Improving a designed minibinder one step at a time

The target is an Asn/Gln amidotransferase domain-containing protein from a Deltaproteobacteria bacterium, and the binder is a minibinder of 86 residues.

Target sequence: MAAWIFEFVADVLEQRTDLDKLEARGTVRLALKEAGLDARTVTGEQMQVMLEKVMPNEIRSRGVDDPDGVCTGIVTALKESDLESSAGEGESPESIFRRLAQG

Starting binder sequence: QSAADILREMLVDNGLVSEETFERILKSILKNAKLLQDAKSRKEALAAANKILSKNISEEEIRRIKEKVGEDKILYVMEEIVDEAN

A model of the two together, with the target as the first chain:
Amino acid sequence: MAAWIFEFVADVLEQRTDLDKLEARGTVRLALKEAGLDARTVTGEQMQVMLEKVMPNEIRSRGVDDPDGVCTGIVTALKESDLESSAGEGESPESIFRRLAQG
Amino acid sequence: QSAADILREMLVDNGLVSEETFERILKSILKNAKLLQDAKSRKEALAAANKILSKNISEEEIRRIKEKVGEDKILYVMEEIVDEAN
Repeated sequence: MAAWIFEFVADVLEQRTDLDKLEARGTVRLALKEAGLDARTVTGEQMQVMLEKVMPNEIRSRGVDDPDGVCTGIVTALKESDLESSAGEGESPESIFRRLAQG
Repeated sequence: QSAADILREMLVDNGLVSEETFERILKSILKNAKLLQDAKSRKEALAAANKILSKNISEEEIRRIKEKVGEDKILYVMEEIVDEAN
């Protein structure tokens, strides 16, 4: 699955706005295309730049409220997803137990 | 639901083209996928989409499609059809 960055970002954009799935995916794909990037191969770092520099104006033109806040939230979600992917460990019984004890 | 099914709903279910015309449009999108893939801007992508549509339907039919469905939505679904075909 070569396009997980694009798929993740498009999904979160759909979830956090009134854009439907087709509009969200289409908006992201066109923005990437104008930057010379390909949705199938875009990296997390490239996408973060797109979300900071390009996407706020693109989604503002599509009627999205708080475009800067939406894009910042997607960057945060992307970083958390990338961290979980690279971490690669399961939670230990001790970690689970300590968390439950704290409540 | 495939992107082709979404396009059928947009065009046929809305009474904008016949099933036969839809099938020709679908084949034309796939035959001319490179035009969409090579476009480097929204303007170029829209021009490519219009060129593909104009091979199969009249300017008046294209106008009605744009009014009912939206220029950008037609482009998005055509690009999705090409992407799913890869």

Every structure here is a computed model, and every verdict on binding is likewise a calculation, drawn from the score a structure prediction model gave the interface, not a laboratory measurement.

1. The first step combined four changes in the binder: K40A, S41Y, E79D and E80K. Lys40 and Ser41 sit in a loop, where Lys40 made only slight contact with the target's Lys33 and Glu34, and Ser41 rested against Glu34. Glu79 and Glu80 are on helix 5. Glu79 lay against the target's Arg29, while Glu80 packed on Arg25 and formed salt bridges with both Arg25 and Arg29. Computed binding went down sharply, so the starting design remained the incumbent. The model no longer settled on a trustworthy placement, which leaves no new contacts to read. One likely contributor is E80K, which puts a positive charge where two target arginines had been paired with a negative one, but the four changes cannot be separated.

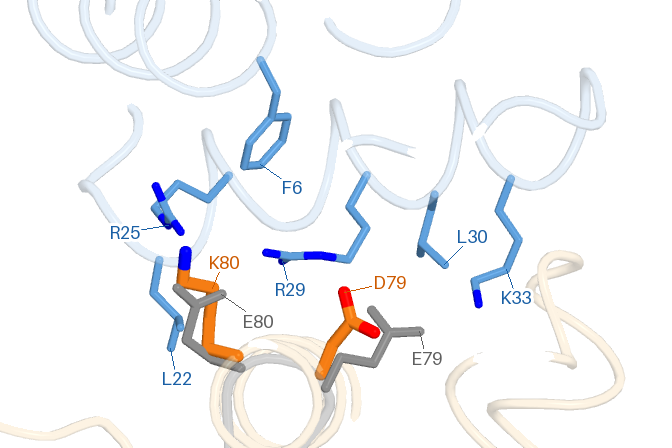
Binder changes E80K and E79D laid onto the earlier design's pose, with old side chains in gray, new ones in orange and target residues, including Arg25, Arg29 and Leu30, in blue. Dashes in these pictures mark polar contacts in a single prediction; the description keeps to bonds found in a majority of the models.

2. The second step made the changes N32Y, K73L, E79F and N86Q. Asn32, on helix 2, had no lasting contact with the target. Lys73, on helix 5, formed a salt bridge with the target's Asp20 and packed on Glu23. Glu79 lay against Arg29, and Asn86, in the loop at the chain's end, only grazed Arg40. Predicted binding was improved, and this design became the incumbent. Tyr32 still touched nothing steadily, and Leu73 gave up the salt bridge to rest on the target's Leu22. Phe79 covered Arg29, Leu30 and Lys33, while Gln86 packed on Arg40 and hydrogen-bonded to it. The larger, nonpolar ring at position 79 probably helped by covering more of the target, though the gain belongs to the group as a whole.

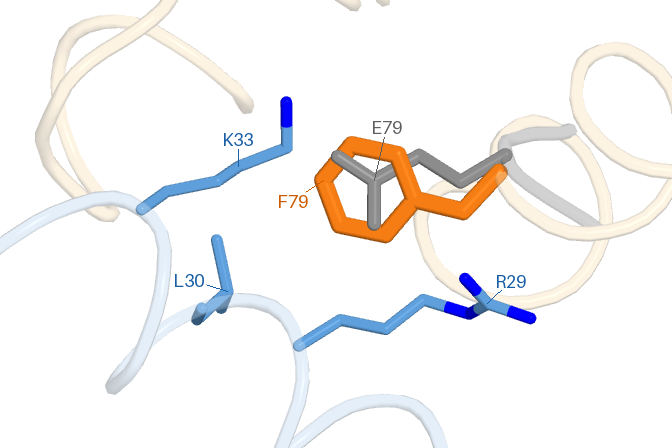
Binder change E79F beside the target's Arg29, Leu30 and Lys33.

3. The third step was a single change, Q37E, on helix 2. Gln37 met the target through its backbone, which hydrogen-bonded to Lys33. With glutamate there, the modelled interface improved, and the new design became the incumbent. The backbone hydrogen bond to Lys33 was still present, and elsewhere Gln86 stopped packing on the target's Arg40 while keeping its hydrogen bond. These contacts do not account for the gain.

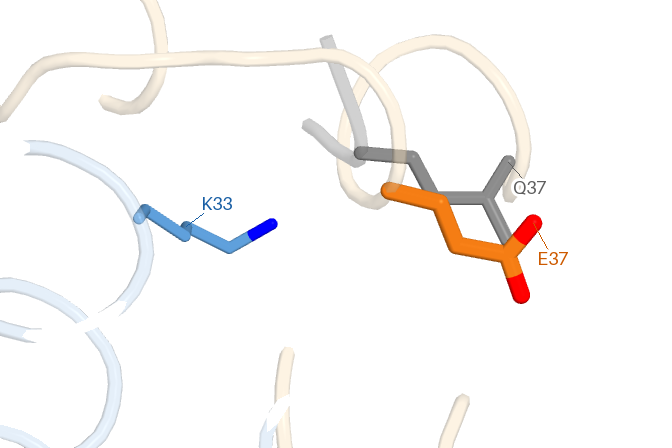
Binder change Q37E near the target's Lys33.

4. Next came L36M and A45T together. Leu36, on helix 2, contributed a backbone hydrogen bond to the target's Lys33, and Ala45, on helix 3, just brushed Leu30. The pair was a poorer predicted binder, and the incumbent stayed in place. Met36 kept the backbone bond, and Thr45 packed more fully on Leu30. The binder's Ala39 also gained a backbone hydrogen bond to Lys33, and its Asp72 a salt bridge with Arg62. On paper that is a richer set of contacts, so they do not explain the decline.

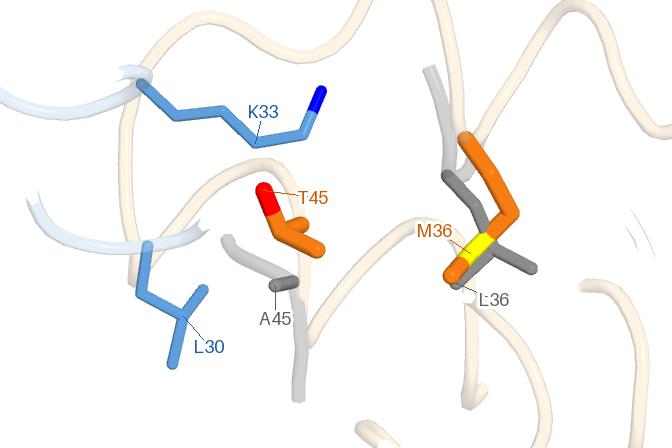
Binder changes L36M and A45T near the target's Leu30 and Lys33.

5. The fifth step brought in E9K, R42E, F79D and Q86N. Glu9, on helix 1, had no steady contact. Arg42, on helix 3, packed on the target's Leu30 and made a backbone hydrogen bond to Glu34, but its positive charge sat close to that of Arg62. Phe79 covered Arg29, Leu30 and Lys33, and Gln86 hydrogen-bonded to Arg40. Predicted binding was greatly reduced, and the incumbent was retained. The binder lost any dependable placement, so the new side chains have no contacts to describe. Replacing the ring at 79 with a small charged group, which suits Leu30 poorly, may be part of the cause, but four changes were made at once.

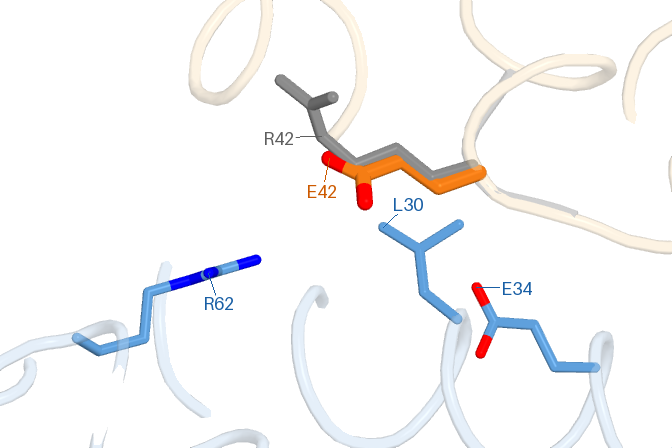
Binder change R42E laid onto the earlier design's pose, near the target's Leu30, Glu34 and Arg62.

6. Step six was D72Q alone. Asp72 is on helix 5 and had no steady contact with the target in the incumbent. Even so, the modelled interface deteriorated, and the change was not carried forward. Gln72 formed a hydrogen bond to the target's Arg62, and Leu73 packed on Leu22, but Tyr76 lost its own hydrogen bond to Arg62. A plausible reason is charge: glutamine is neutral, whereas aspartate places a negative charge in the neighborhood of an arginine.

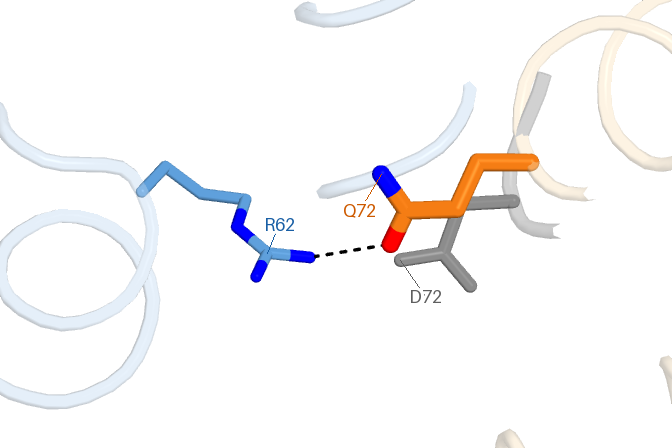
Binder change D72Q beside the target's Arg62.

7. The seventh step, F79Y, added a hydroxyl group to the ring on helix 5 that lay over the target's Arg29, Leu30 and Lys33. Predicted binding was essentially unchanged, and the incumbent, with Phe79, was kept. Tyr79 packed on the same three residues. Around it, Ala39 gained a backbone hydrogen bond to Lys33 and Asp72 a salt bridge with Arg62, while Asp83 no longer packed on Arg29. The likely reason for so little difference is that both side chains offer the target an aromatic ring of similar size.

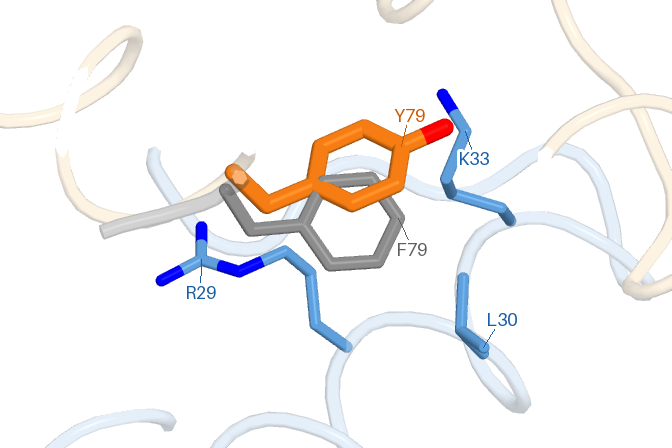
Binder change F79Y over the target's Arg29, Leu30 and Lys33.

8. Step eight paired S41R with A45W. Ser41, in the loop, made slight contact with the target's Glu34, and Ala45, on helix 3, did the same with Leu30. The double change was a far poorer predicted binder, and the incumbent stood. No reliable pose emerged. Tryptophan is much bulkier than alanine and may not fit where helix 3 runs close to Leu30, although Arg41 could equally have played a part.

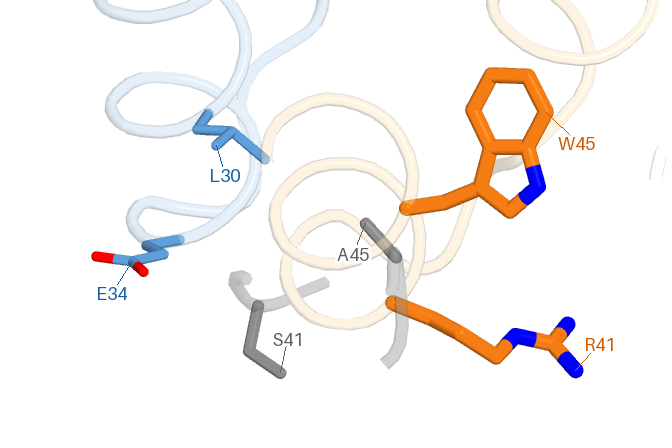
Binder changes A45W and S41R laid onto the earlier design's pose, near the target's Leu30 and Glu34.

9. The ninth step combined L36V with D83P. Leu36 supplied its backbone hydrogen bond to the target's Lys33. Asp83, on helix 5, packed on Arg29 and made salt bridges with Arg25 and Arg29, though it also sat near the like charge of Glu7. Computed binding went down by a large margin, leaving the incumbent as it was. Val36 preserved the backbone bond, but Pro83 did little more than graze Arg29. The loss of a negative charge facing two arginines is the probable reason, with the caveat that Val36 changed at the same time.

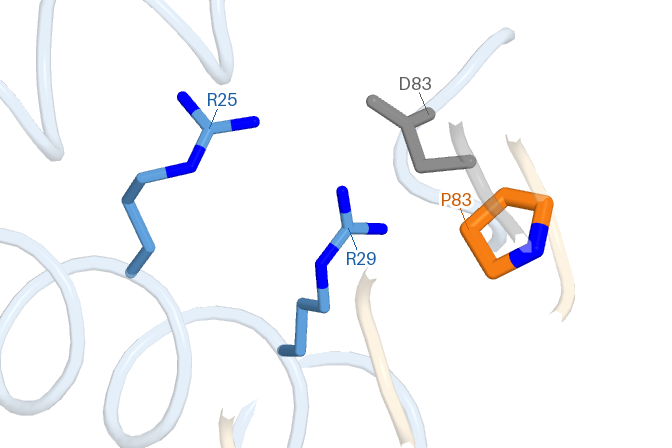
Binder change D83P near the target's Arg25 and Arg29.

10. Step ten joined R42E and Y76F. Arg42 still packed on the target's Leu30 and held Glu34 through its backbone, with its charge close to the like charge of Arg62. Tyr76, on helix 5, packed on Leu22, Glu23 and Gly26 and hydrogen-bonded to Arg62. Together they made a better predicted binder, which became the incumbent. Glu42 kept the earlier packing and backbone bond and added a salt bridge with Arg62, at the price of lying near the like charge of Glu58. Phe76 gave up the hydrogen bond but extended its packing to Leu30. Ala39 gained a backbone hydrogen bond to Lys33, and Asp72 a salt bridge with Arg62. Turning a repulsion with Arg62 into an attraction probably helped, but the pair was never split, so neither change can claim the gain.

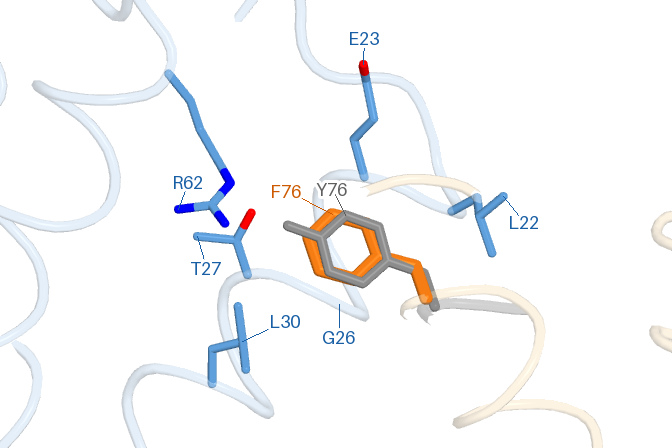
Binder change Y76F among the target's Leu22, Glu23, Gly26, Leu30 and Arg62.

11. The eleventh step made four changes: M10F, A39S, L73I and E80M. Met10, on helix 1, lightly touched the target's Leu22, and Ala39, in the loop, made a backbone hydrogen bond to Lys33. Leu73 had slight contact with Leu22 and Glu23, and Glu80 packed on Arg25 and bridged to Arg25 and Arg29. The modelled interface deteriorated badly, and the incumbent was not replaced. The whole binder shifted on the target. Phe10 packed on Leu22, Ser39 added a second hydrogen bond to Lys33, and Ile73 touched what Leu73 had. Met80 turned to Leu22, while Asp83 lost its packing on Arg29 and Gln86 its bond to Arg40. Removing the negative charge at 80 is a likely contributor, since methionine cannot pair with arginines.

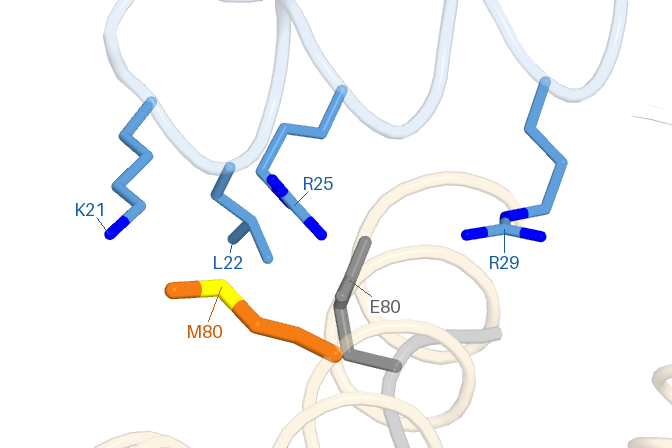
Binder change E80M near the target's Leu22, Arg25 and Arg29.

12. Step twelve put S41G together with F79K. Ser41 barely reached the target's Glu34, and Phe79 covered Arg29, Leu30 and Lys33. Predicted binding dropped steeply, and the incumbent was unchanged. The model again gave no pose worth reading. Lys79 would bring a positive charge toward Arg29 and Lys33, a probable source of repulsion, though the glycine in the loop may have mattered too.

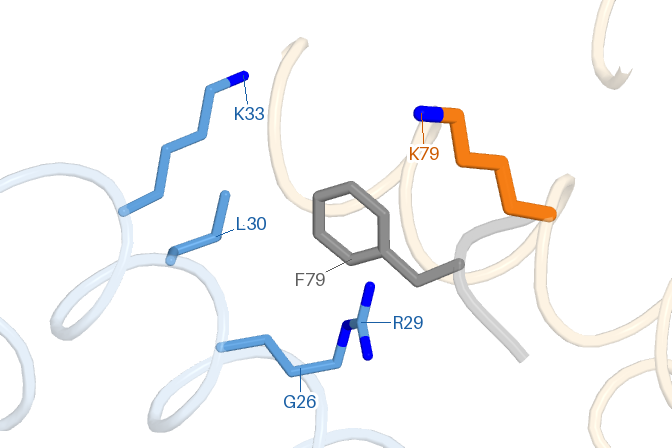
Binder change F79K near the target's Gly26, Arg29, Leu30 and Lys33.

13. The thirteenth step was E37I with L73F. Glu37 held the target's Lys33 through its backbone, and Leu73 lightly touched Leu22 and Glu23. Computed binding stayed about level, and the incumbent was kept. Ile37 made the same backbone hydrogen bond, and Phe73 packed on Leu22. The tie may reflect the fact that the contact at 37 comes from the backbone, which a new side chain need not disturb.

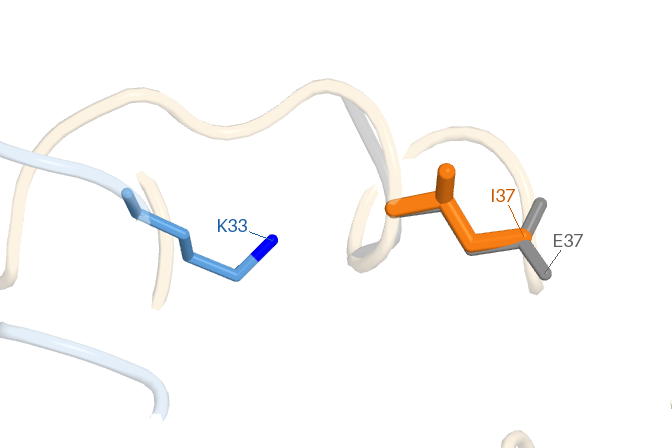
Binder change E37I near the target's Lys33.

14. Step fourteen carried K40E, F76Q, F79W and Q86M. Lys40 had slight contact with the target's Lys33 and Glu34. Phe76 packed on Leu22, Glu23, Gly26 and Leu30, Phe79 covered Arg29, Leu30 and Lys33, and Gln86 hydrogen-bonded to Arg40. This was a much poorer predicted binder, and the incumbent held. Glu40 touched the same residues as before, and Trp79 reached Gly26 as well as its old partners. Gln76, however, kept only Leu22 and Gly26, and Met86 just grazed Arg40. Glu80 newly packed on Leu22, but Glu42 lost its backbone bond to Glu34 and its closeness to Glu58, and Asp72 lost its salt bridge with Arg62. A polar side chain at 76, facing leucines, is one reasonable explanation among several.

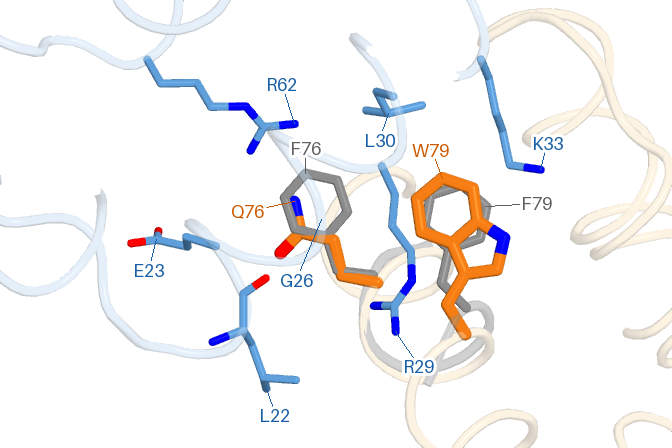
Binder changes F76Q and F79W among the target's Leu22, Gly26, Arg29, Leu30 and Lys33.

15. The fifteenth step grouped L36I, E42D, D83P and Q86F. Leu36 gave its backbone bond to the target's Lys33. Glu42 packed on Leu30, bonded to Glu34 through its backbone and bridged to Arg62, despite the nearby like charge of Glu58. Asp83 packed on Arg29 and formed a salt bridge with it, and Gln86 hydrogen-bonded to Arg40. Predicted binding was severely reduced, and nothing was carried forward. There was no dependable placement. Proline at 83 cannot replace the charge that met Arg29, which may have contributed here as in step nine, but the shares of the four changes are unknown.

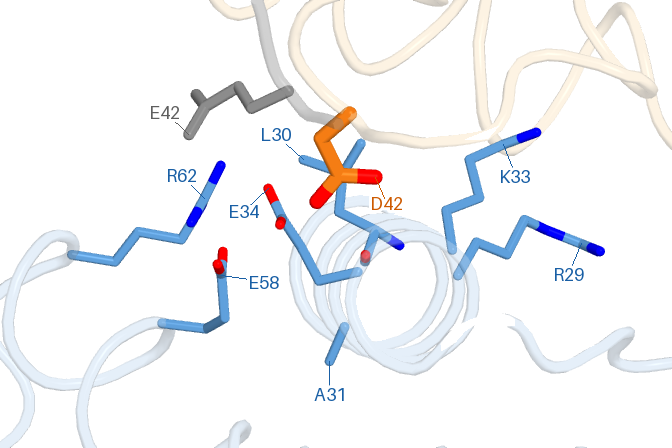
Binder change E42D laid onto the earlier design's pose, near the target's Leu30, Glu34, Glu58 and Arg62.

16. Step sixteen was L36M by itself, at the helix 2 position whose backbone hydrogen-bonded to the target's Lys33. Predicted binding was no different to speak of, and the incumbent kept Leu36. Met36 made the same backbone bond, and its side chain is similarly nonpolar, which probably explains the tie. The result also casts suspicion on A45T for the decline in step four, although the rest of the binder had changed in between.

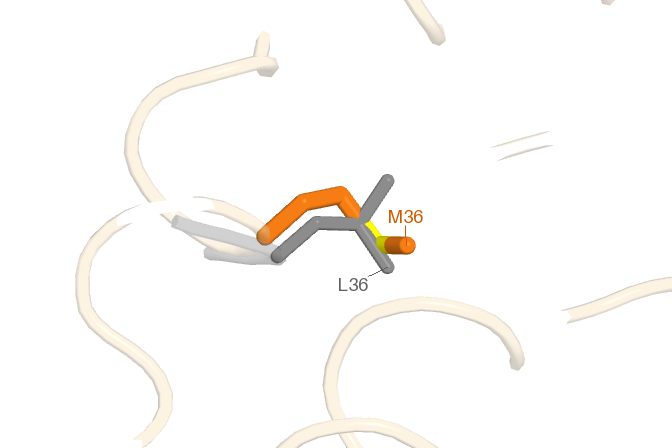
Binder change L36M, with no target residue close enough to be drawn.

17. The seventeenth step paired S41Y with D83Q. Ser41 slightly touched the target's Glu34, and Asp83 packed on Arg29 and bridged to it. The modelled interface collapsed, with no credible pose, and the incumbent remained. Glutamine is neutral and cannot form the salt bridge that aspartate made with Arg29, a likely part of the loss. Tyr41 may share the blame.

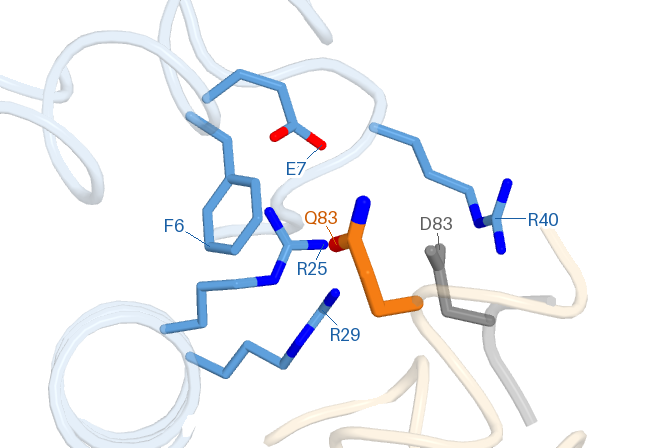
Binder change D83Q laid onto the earlier design's pose, near the target's Glu7, Arg25, Arg29 and Arg40.

18. Step eighteen combined E42Y with Q86D. Glu42 had its packing on the target's Leu30, its backbone bond to Glu34 and its salt bridge with Arg62, with Glu58 close by. Gln86 had its hydrogen bond to Arg40. Computed binding went down heavily, and the incumbent was left standing. The pose shifted: Tyr42 kept only Leu30, Asp86 made no steady contact, Asp72 lost its salt bridge with Arg62, and Asp83 its packing on Arg29. Tyrosine carries no charge to pair with Arg62, which fits the decline without proving its cause.

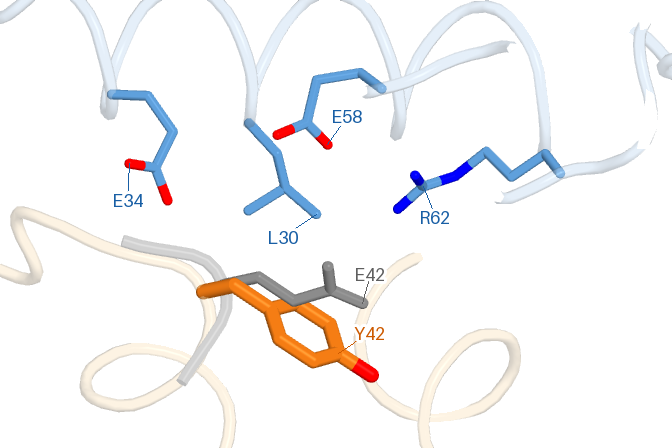
Binder change E42Y near the target's Leu30, Glu34, Glu58 and Arg62.

The best design overall is therefore the one from step ten. It differs from the start by N32Y, Q37E, R42E, K73L, Y76F, E79F and N86Q, and it is a far better predicted binder than the starting design.

Final binder sequence: QSAADILREMLVDNGLVSEETFERILKSILKYAKLLEDAKSEKEALAAANKILSKNISEEEIRRIKEKVGEDLILFVMFEIVDEAQ

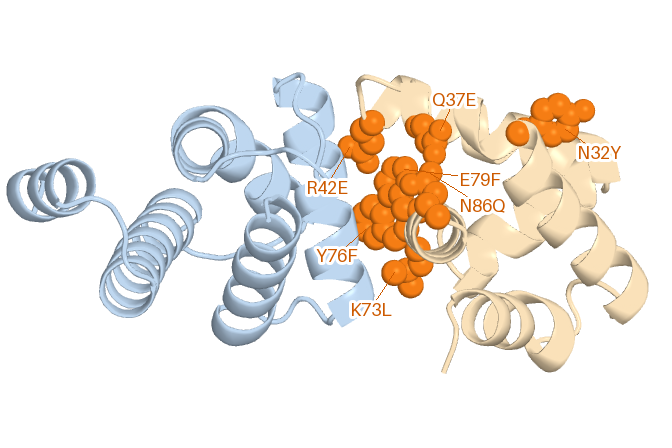
The whole final complex, with the target in pale blue, the binder in pale orange and the side chains that differ from the start as orange spheres.

What the predictions favor on this target is a nonpolar center surrounded by negative charge. Helix 5 of the binder carries most of it. Position 79 favors an aromatic ring over the target's Arg29, Leu30 and Lys33: phenylalanine and tyrosine did equally well, while aspartate, lysine and tryptophan appeared only in groups that fared badly. Position 76 favors phenylalanine against Leu22 and Leu30, and glutamine there belonged to a losing group.

Around that center, the target's arginines call for acids. Glu80 faces Arg25 and Arg29, Asp83 faces Arg29, and Glu42 and Asp72 face Arg62. Only the loss at 72 was seen in isolation. At 80, 83 and 42, every replacement of the acid came alongside other changes, but all of those groups did far worse. Even the shorter acid, aspartate, was in a losing group at 42. It is prudent to avoid positive or neutral side chains at these places.

At the edges, Gln86 suits Arg40 through a hydrogen bond, and its replacements appeared only in losing groups. Position 45 seems best left small, since both threonine and tryptophan accompanied declines. Ser41 is also safest unchanged, as no group that altered it did well. Positions 36 and 37 hold Lys33 through the backbone and look more forgiving: methionine at 36 made no real difference, and glutamate at 37 helped for reasons the contacts do not show.